# Swapping side chains on an antibody against a RelE/ParE toxin

A tryptophan on a strand near the N terminus is the landmark of this site, which also takes in helical leucines and several acidic side chains. The target is a RelE/ParE family toxin from a type II toxin-antitoxin system of Bacteroidota, and the binder is an antibody Fv. Every structure and outcome here is computed, with nothing measured at the bench.

Target: MVEVIWTKKALGQLERAVKYIQDEQGTSYAKIVLNKILDSTELLENHPNIGTIEPLLKHKKSEYRFLVVWSYKIIYRMTKSKVVISRVFHTSRDPKKLKGI

Starting design: VH: QVQLVQSGAEVKKPGASVKVSCKASGYDLFSAVINWMRQAPGQGLEWMGWIKVINEKTKYADKFQGRVTFTLDTSISTAYMELSRLRSDDTAVYYCARSDFNNPSSFAYWGQGTLVTVSS VL: DVVMTQSPLSLPVTLGQPASISCRSSQSLLYDPSYIRLHWYLQKPGQSPQLLIYKVSNRASGVPDRFSGSGSGTDFTLKISRVEAEDVGVYYCMQSYNGRATFGQGTKLEIK

Folding the sequences together gives this model.
């Protein structure tokens, strides 16, 4: 079992995604998507390797993986003791949202 | 700055319910977790459970399961703890405390406490 | 549930002298060697509790460096290198594994 940590950037992206979904599709649907994202990242505590290795980040020192939850991609990196949720974004934004990771 | 302000003292009869409020203010409420504790007179601290602000998910200590309910009114940034079927041994000071996603169990900010007295 | 046992329950100390408080868990808190959810709180007379140390050894914001925490497995220690008058109160350890918290009984620190 590993500790799951969210970066400030990832939390900000999640908040903006939830607000966008609320504005476009209503609060009930936004809550459903939010809970699915949170449940999926909580699984990483016991199953840190279930995400797909991120091929665009193979050059990095840390191993980066991703989960896809409906239309949202969640990038995380693994350390010896932690899973670090690094990015959360709509899949249509994939290459742009990896910048600066 | 983060502040937690609780409702005032209450006197209740056995069998009644009490609802204690905890108004949160400050930065980063999206990731906040509101924890509830109590402290009987002359006794130690006892954890009752938590509610996550982000999705209103709750967890209750086994001792209180079925008697306690945590709720939120996010429009006024207020958490509530309701304890039902009160007994005299529920007399205590009730505290809310805030933690966050990355440190869900490090209660960095505490309310001032709410004395609930249960007597005949 | 994980039971947390503190000793001593009463700790009279001379100003300027060190103090040490022990906290023992009924089961190992070493679920992953890289993190242990063991915390310390201080409740000064007439006040709400305040976070002192989190995750065994990390001082909370504003906590003087005379406070330190250590330990692993089942045995944890809070040390005060030089007790000051403002340190009077009840000290609690707390574990929080698996989203469930339990407090120790408290250690009342007093000035002799």

Numbering runs sequentially along each chain. Binder residues are marked VH or VL, and unmarked residues belong to the target. Each trial modifies the incumbent, the best design so far, and is compared with it.

## Trial 1: VH F30R

Can arginine replace VH Phe30 in CDR-H1?

Prediction: The variant scores far below the incumbent. The phenyl ring rests against Leu14 and Glu15 on a target helix. Arginine could in principle pair with the glutamate, but no reliable pose emerges, suggesting that nonpolar packing matters more.

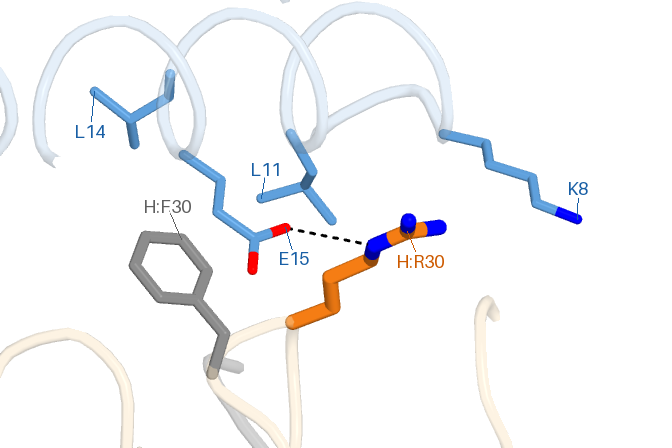
VH F30R, with the old side chain in gray, the new one in orange, and target Lys8, Leu11, Leu14 and Glu15 in blue. Only one of the repeated predictions is pictured each time, with dashes for its possible hydrogen bonds; the description keeps to bonds found in a majority of the models.

## Trial 2: VH I54R

What does arginine do in place of VH Ile54 in CDR-H2?

Prediction: Predicted binding is much weaker. Isoleucine nestles against Leu34 and Leu38, while the arginine variant cannot be placed with confidence. A charge probably suits this greasy patch poorly.

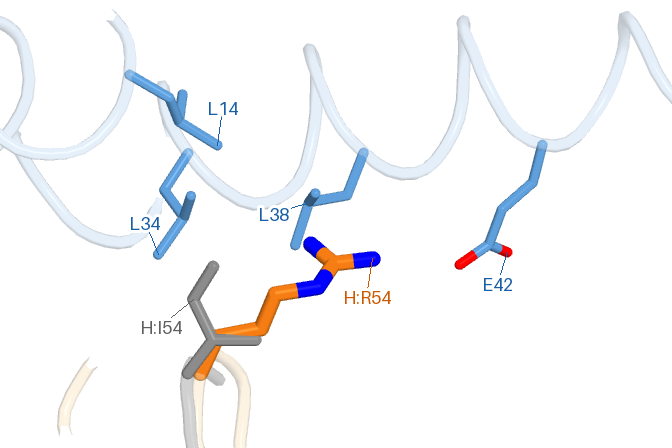
VH I54R laid onto the incumbent's pose, with target Leu14, Leu34, Leu38 and Glu42.

## Trial 3: VL Y35D

How does aspartate fare at VL Tyr35 in CDR-L1?

Prediction: The swap is computed to be unfavorable. Tyrosine lies against Val2 and Glu3. Aspartate forms a salt bridge with Lys82 but sits near the like-charged Glu3, and the pose shifts.

VL Asp32 now pairs with Lys82 and VL Arg37 with Glu3. Meanwhile VH Lys52 loses its bridge to Glu42, VH Asn55 its hydrogen bond to Asn35, and VH Asn102 its contact with Ile5. The gains apparently fail to cover the repulsion and losses.

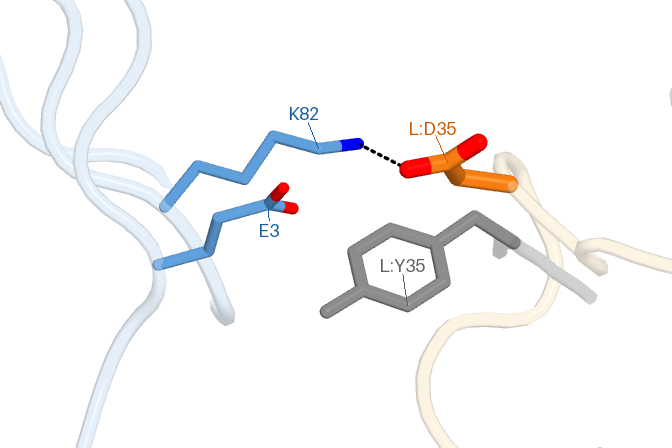
VL Y35D with target Glu3 and Lys82, the old binder laid onto the new pose.

## Trial 4: VH F30N

Can a neutral amide stand in for VH Phe30?

Prediction: Predicted affinity is far lower. No dependable pose is found, and small, polar asparagine seems a poor substitute for the ring against Leu14 and Glu15.

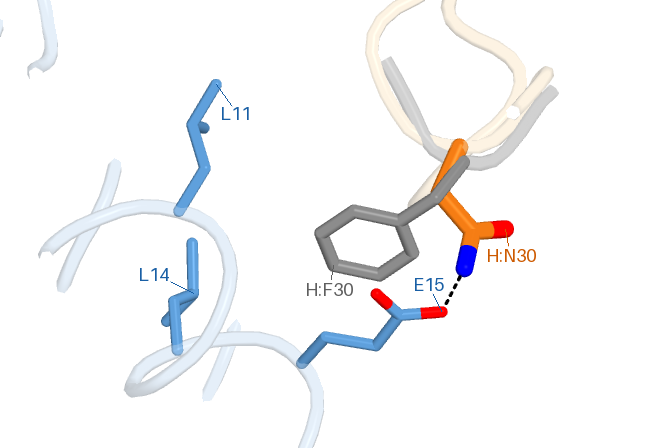
VH F30N beside target Leu11, Leu14 and Glu15.

## Trial 5: VH Y27W and VH I54F

What happens when CDR-H1 and CDR-H2 both gain bulk?

Prediction: The pair is predicted to be severely damaging. VH Tyr27 has no stable target contact, whereas VH Ile54 touches Leu34 and Leu38. The variant's pose is uncertain, and this trial cannot apportion blame.

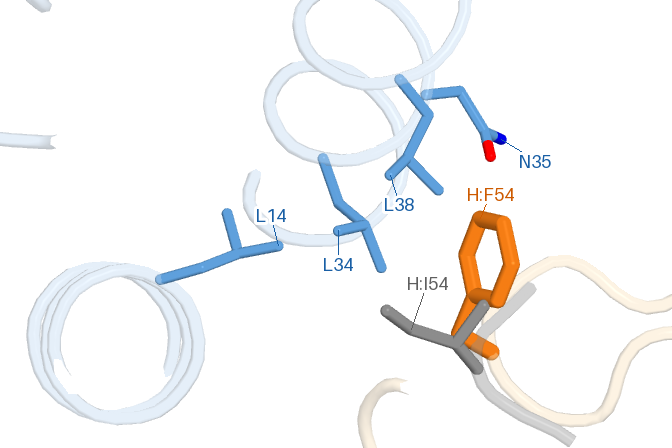
VH I54F laid onto the incumbent's pose, with target Leu14, Leu34, Asn35 and Leu38.

## Trial 6: VH I54V

What if VH Ile54 is trimmed to valine?

Prediction: This design scores far below the incumbent. Valine keeps the branching and nonpolar character, yet yields no trustworthy pose. Isoleucine's extra carbon may be needed to reach Leu34 and Leu38.

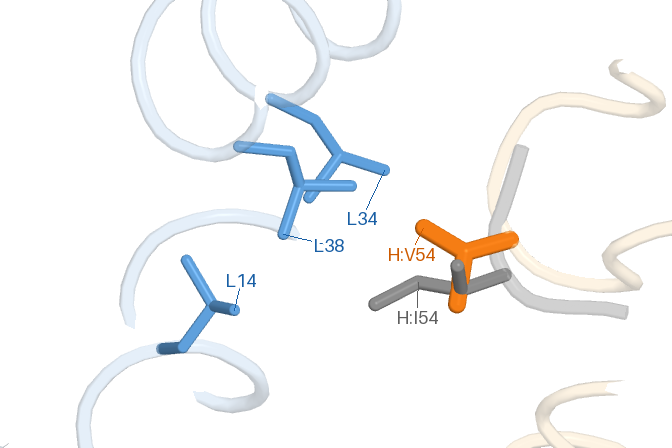
VH I54V laid onto the incumbent's pose, with target Leu14, Leu34 and Leu38.

## Trial 7: VL Y35K

How does a positive charge fare at VL Tyr35?

Prediction: The swap is predicted to be tolerated, scoring about level, and the incumbent stays. Lysine lies against Val2 and Glu3 as tyrosine does, so the ring appears dispensable. Elsewhere, VH Lys52 loses its bridge to Glu42.

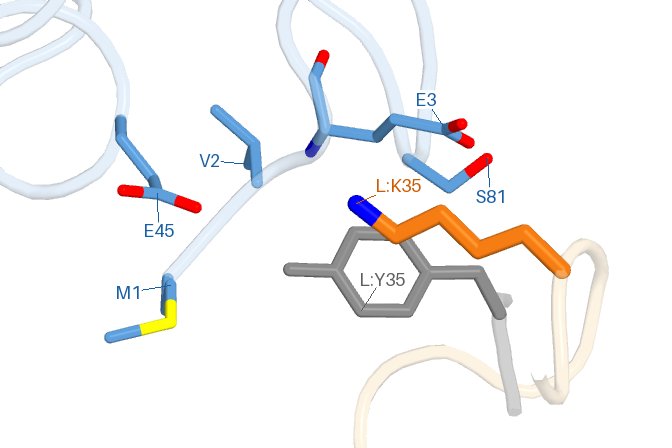
VL Y35K with target Met1, Val2, Glu3, Glu45 and Ser81.

## Trial 8: VH F30I

Can an aliphatic side chain do the job of VH Phe30?

Prediction: Predicted binding is weaker. Isoleucine keeps the contact with Glu15 but misses Leu14. It costs less than arginine or asparagine, which suggests that both nonpolar character and reach count.

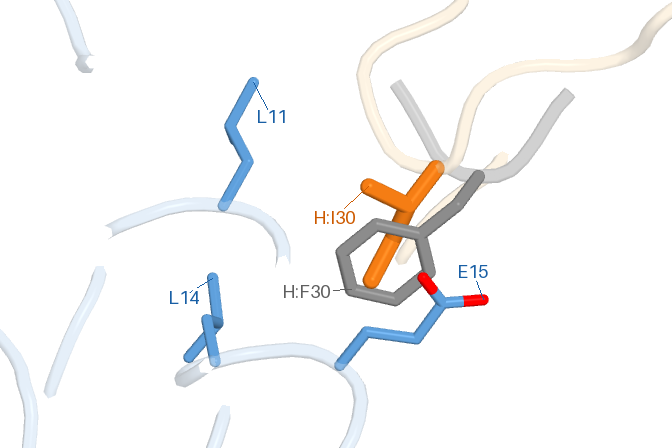
VH F30I beside target Leu11, Leu14 and Glu15.

## Trial 9: VL R37S

What follows from shortening VL Arg37 in CDR-L1 to serine?

Prediction: The variant scores below the incumbent. Arginine forms a salt bridge with Glu45, while serine finds no lasting partner, a plausible source of the drop. The bridge from VH Lys52 to Glu42 also goes, though that happens without penalty in trial 7.

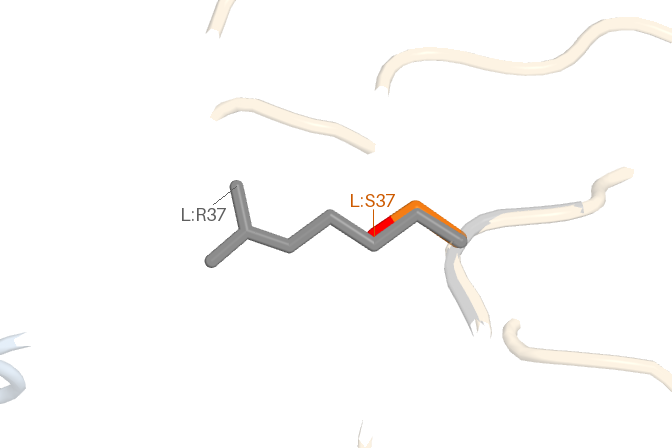
VL R37S, the old binder laid onto the new pose, with no target residue close enough to draw.

## Trial 10: VL S34G and VL Y35D

How do glycine and aspartate behave side by side in CDR-L1?

Prediction: Together they are computed to be highly unfavorable. In the incumbent, VL Ser34 hydrogen-bonds to Ser81 and VL Tyr35 meets Val2 and Glu3. The variant has no reliable placement. It fares worse than VL Y35D alone, perhaps because glycine removes a hydroxyl and loosens the loop.

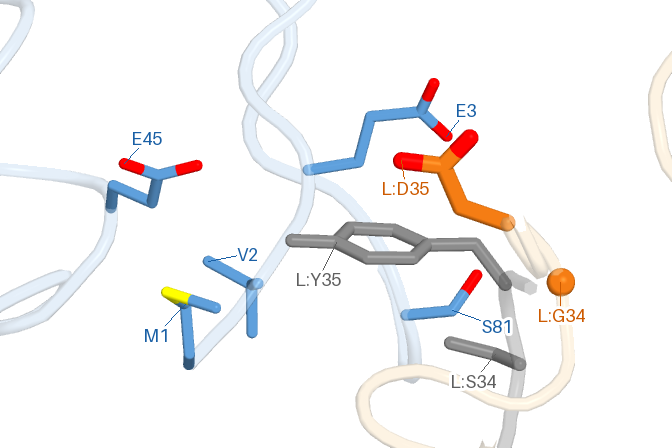
VL S34G and VL Y35D laid onto the incumbent's pose, with target Met1, Val2, Glu3, Glu45 and Ser81.

## Trial 11: VH I54F

What does phenylalanine at VH Ile54 do by itself?

Prediction: Predicted affinity is much lower. The pose is again unresolved, so this swap could account for trial 5. With smaller, larger and charged replacements all costly, the fit against Leu34 and Leu38 looks shape-specific.

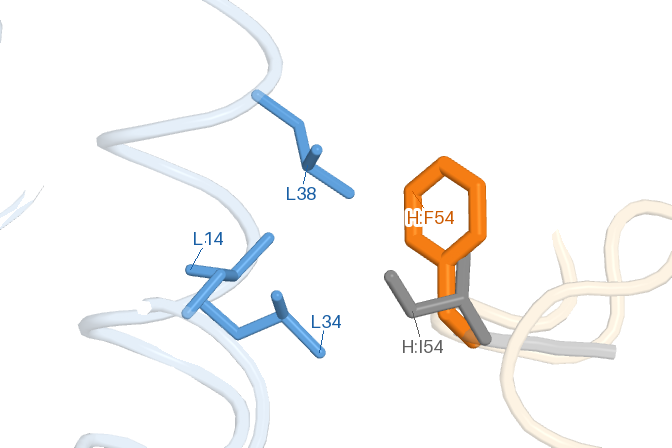
VH I54F alone, laid onto the incumbent's pose, with target Leu14, Leu34 and Leu38.

## Trial 12: VH F101W

How does a larger ring fare at VH Phe101 in CDR-H3?

Prediction: The swap is predicted to be very damaging. Phenylalanine sits among Trp6, Leu11 and Leu38, where strand and helices meet. Tryptophan gives no credible pose, possibly because its indole is too big for that space.

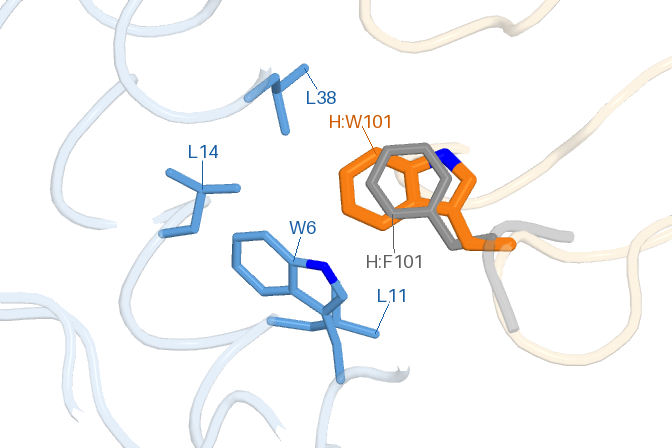
VH F101W with target Trp6, Leu11, Leu14 and Leu38.

## Trial 13: VL D32A

What if VL Asp32 in CDR-L1 becomes alanine?

Prediction: Predicted binding is stronger, and this becomes the incumbent. Aspartate only grazes Met1 and Ser81, whereas alanine settles against Met1. A methyl group probably suits that nonpolar neighbor better than a carboxylate does. The gain comes even though VH Lys52 loses its bridge to Glu42.

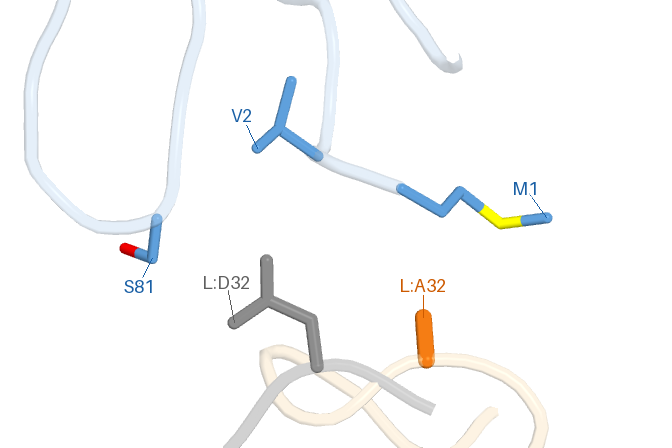
VL D32A with target Met1, Val2 and Ser81.

## Trial 14: VL P33G

Does it matter if the neighboring VL Pro33 becomes glycine?

Prediction: Predicted affinity is essentially unchanged, and the swap is not kept. Proline just brushes Met1, and glycine makes no persistent contact. VH Ser31 picks up packing against Leu11, without evident net benefit.

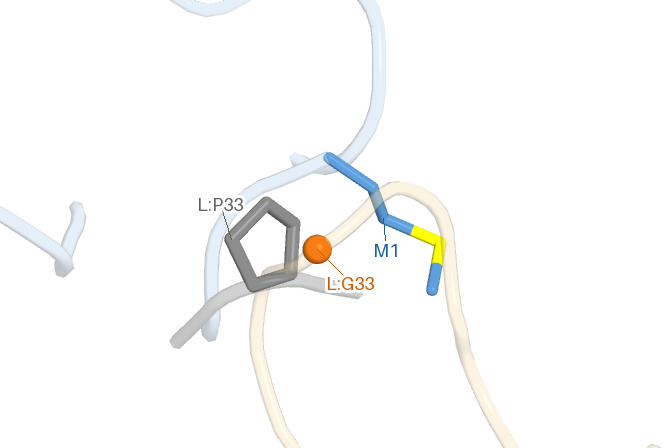
VL P33G beside target Met1.

## Trial 15: VH K57R

What comes of trading VH Lys57 in CDR-H2 for arginine?

Prediction: The variant scores above the incumbent and replaces it. The lysine, paired with Glu42 in the starting design, has no stable partner by now. Arginine forms a salt bridge with Asp39, plausibly helped by its longer reach and broad guanidinium group.

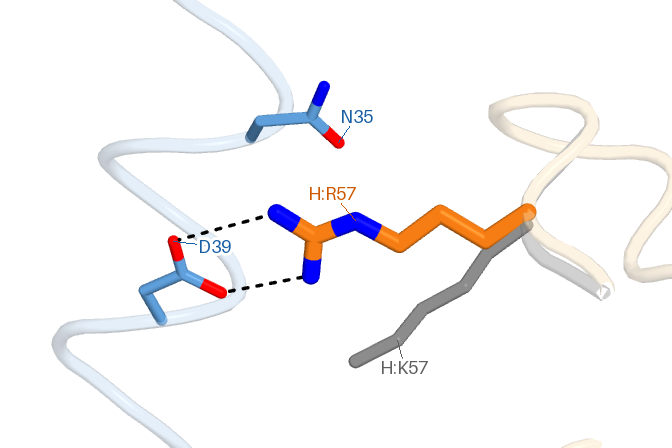
VH K57R with target Asn35 and Asp39.

## Trial 16: VH D100E and VL Y97L

What happens when CDR-H3 and CDR-L3 change together?

Prediction: The pair is computed to be favorable, and both swaps enter the incumbent. Neither position holds a steady target contact before or after, since VL Tyr97 has already lost its initial contact with Met1. Elsewhere, VH Phe101 loses touch with Leu11. The contacts do not explain the gain, and neither swap can be credited alone.

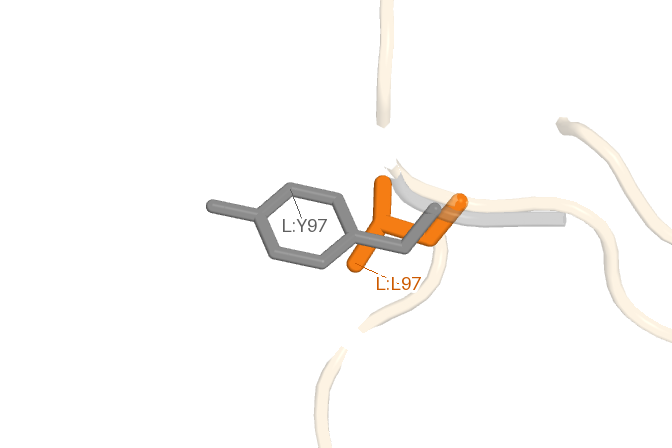
VL Y97L, with no target residue close enough to draw.

## Trial 17: VH F30K and VL Y35H

How does lysine in CDR-H1 combine with histidine in CDR-L1?

Prediction: Predicted binding is far weaker. VL His35 keeps tyrosine's packing against Glu3 and adds a hydrogen bond to it. VH Lys30, however, loses Leu14 and only skims Glu15. VH Ile54 comes away from Leu34 and Leu38, although VH Phe101 regains Leu11. Earlier trials point to the loss of VH Phe30 as the likelier cause, but neither swap is tested alone.

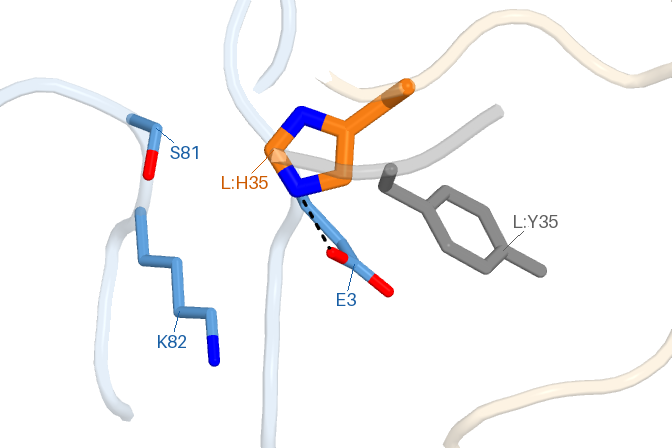
VL Y35H with target Glu3, Ser81 and Lys82.

## The final design

The best design comes from trial 16 and carries VL D32A, VH K57R, VH D100E and VL Y97L. It scores far above the start, with a confidently predicted interface.

Final design: VH: QVQLVQSGAEVKKPGASVKVSCKASGYDLFSAVINWMRQAPGQGLEWMGWIKVINERTKYADKFQGRVTFTLDTSISTAYMELSRLRSDDTAVYYCARSEFNNPSSFAYWGQGTLVTVSS VL: DVVMTQSPLSLPVTLGQPASISCRSSQSLLYAPSYIRLHWYLQKPGQSPQLLIYKVSNRASGVPDRFSGSGSGTDFTLKISRVEAEDVGVYYCMQSLNGRATFGQGTKLEIK

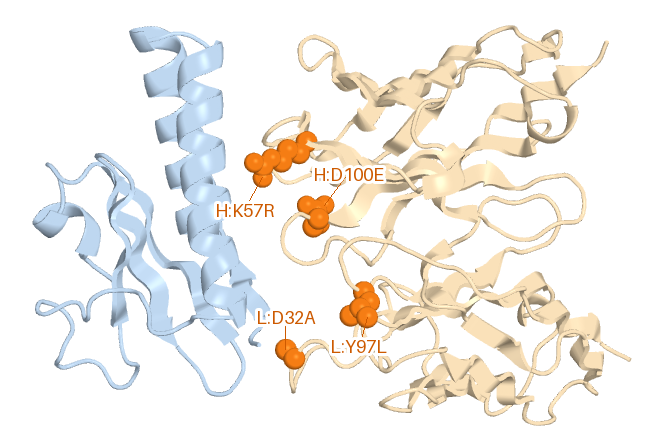
The final complex, with the target in pale blue, the binder in pale orange, and side chains that differ from the start as orange spheres.

## What this target wants

The predictions favor a closely fitted nonpolar core: VH Phe30 against Leu14 and Glu15, VH Ile54 against Leu34 and Leu38, and VH Phe101 against Trp6 and Leu38. Every replacement tried at these positions lowers predicted affinity, even conservative ones. Modelled hydrogen bonds surround this core, from VH Asn102 to the Trp6 backbone, VH Asn55 to Asn35 and VL Ser34 to Ser81, though none is probed by a single swap.

At the rim, the predictions favor VH Arg57 facing Asp39 and the small, uncharged VL Ala32 by the target's N terminus. VL Tyr35 can give way to lysine. The final model also pairs VL Lys55 with Glu3 and VH Glu56 with Lys31, while bridges to Glu42 appear dispensable. VL Arg37 is preferred over serine, although its bridge to Glu45 is absent from the final model.

The predictions argue against placing an acid beside Glu3, putting polar or charged side chains in the core, and resizing the side chains that meet the target's leucines.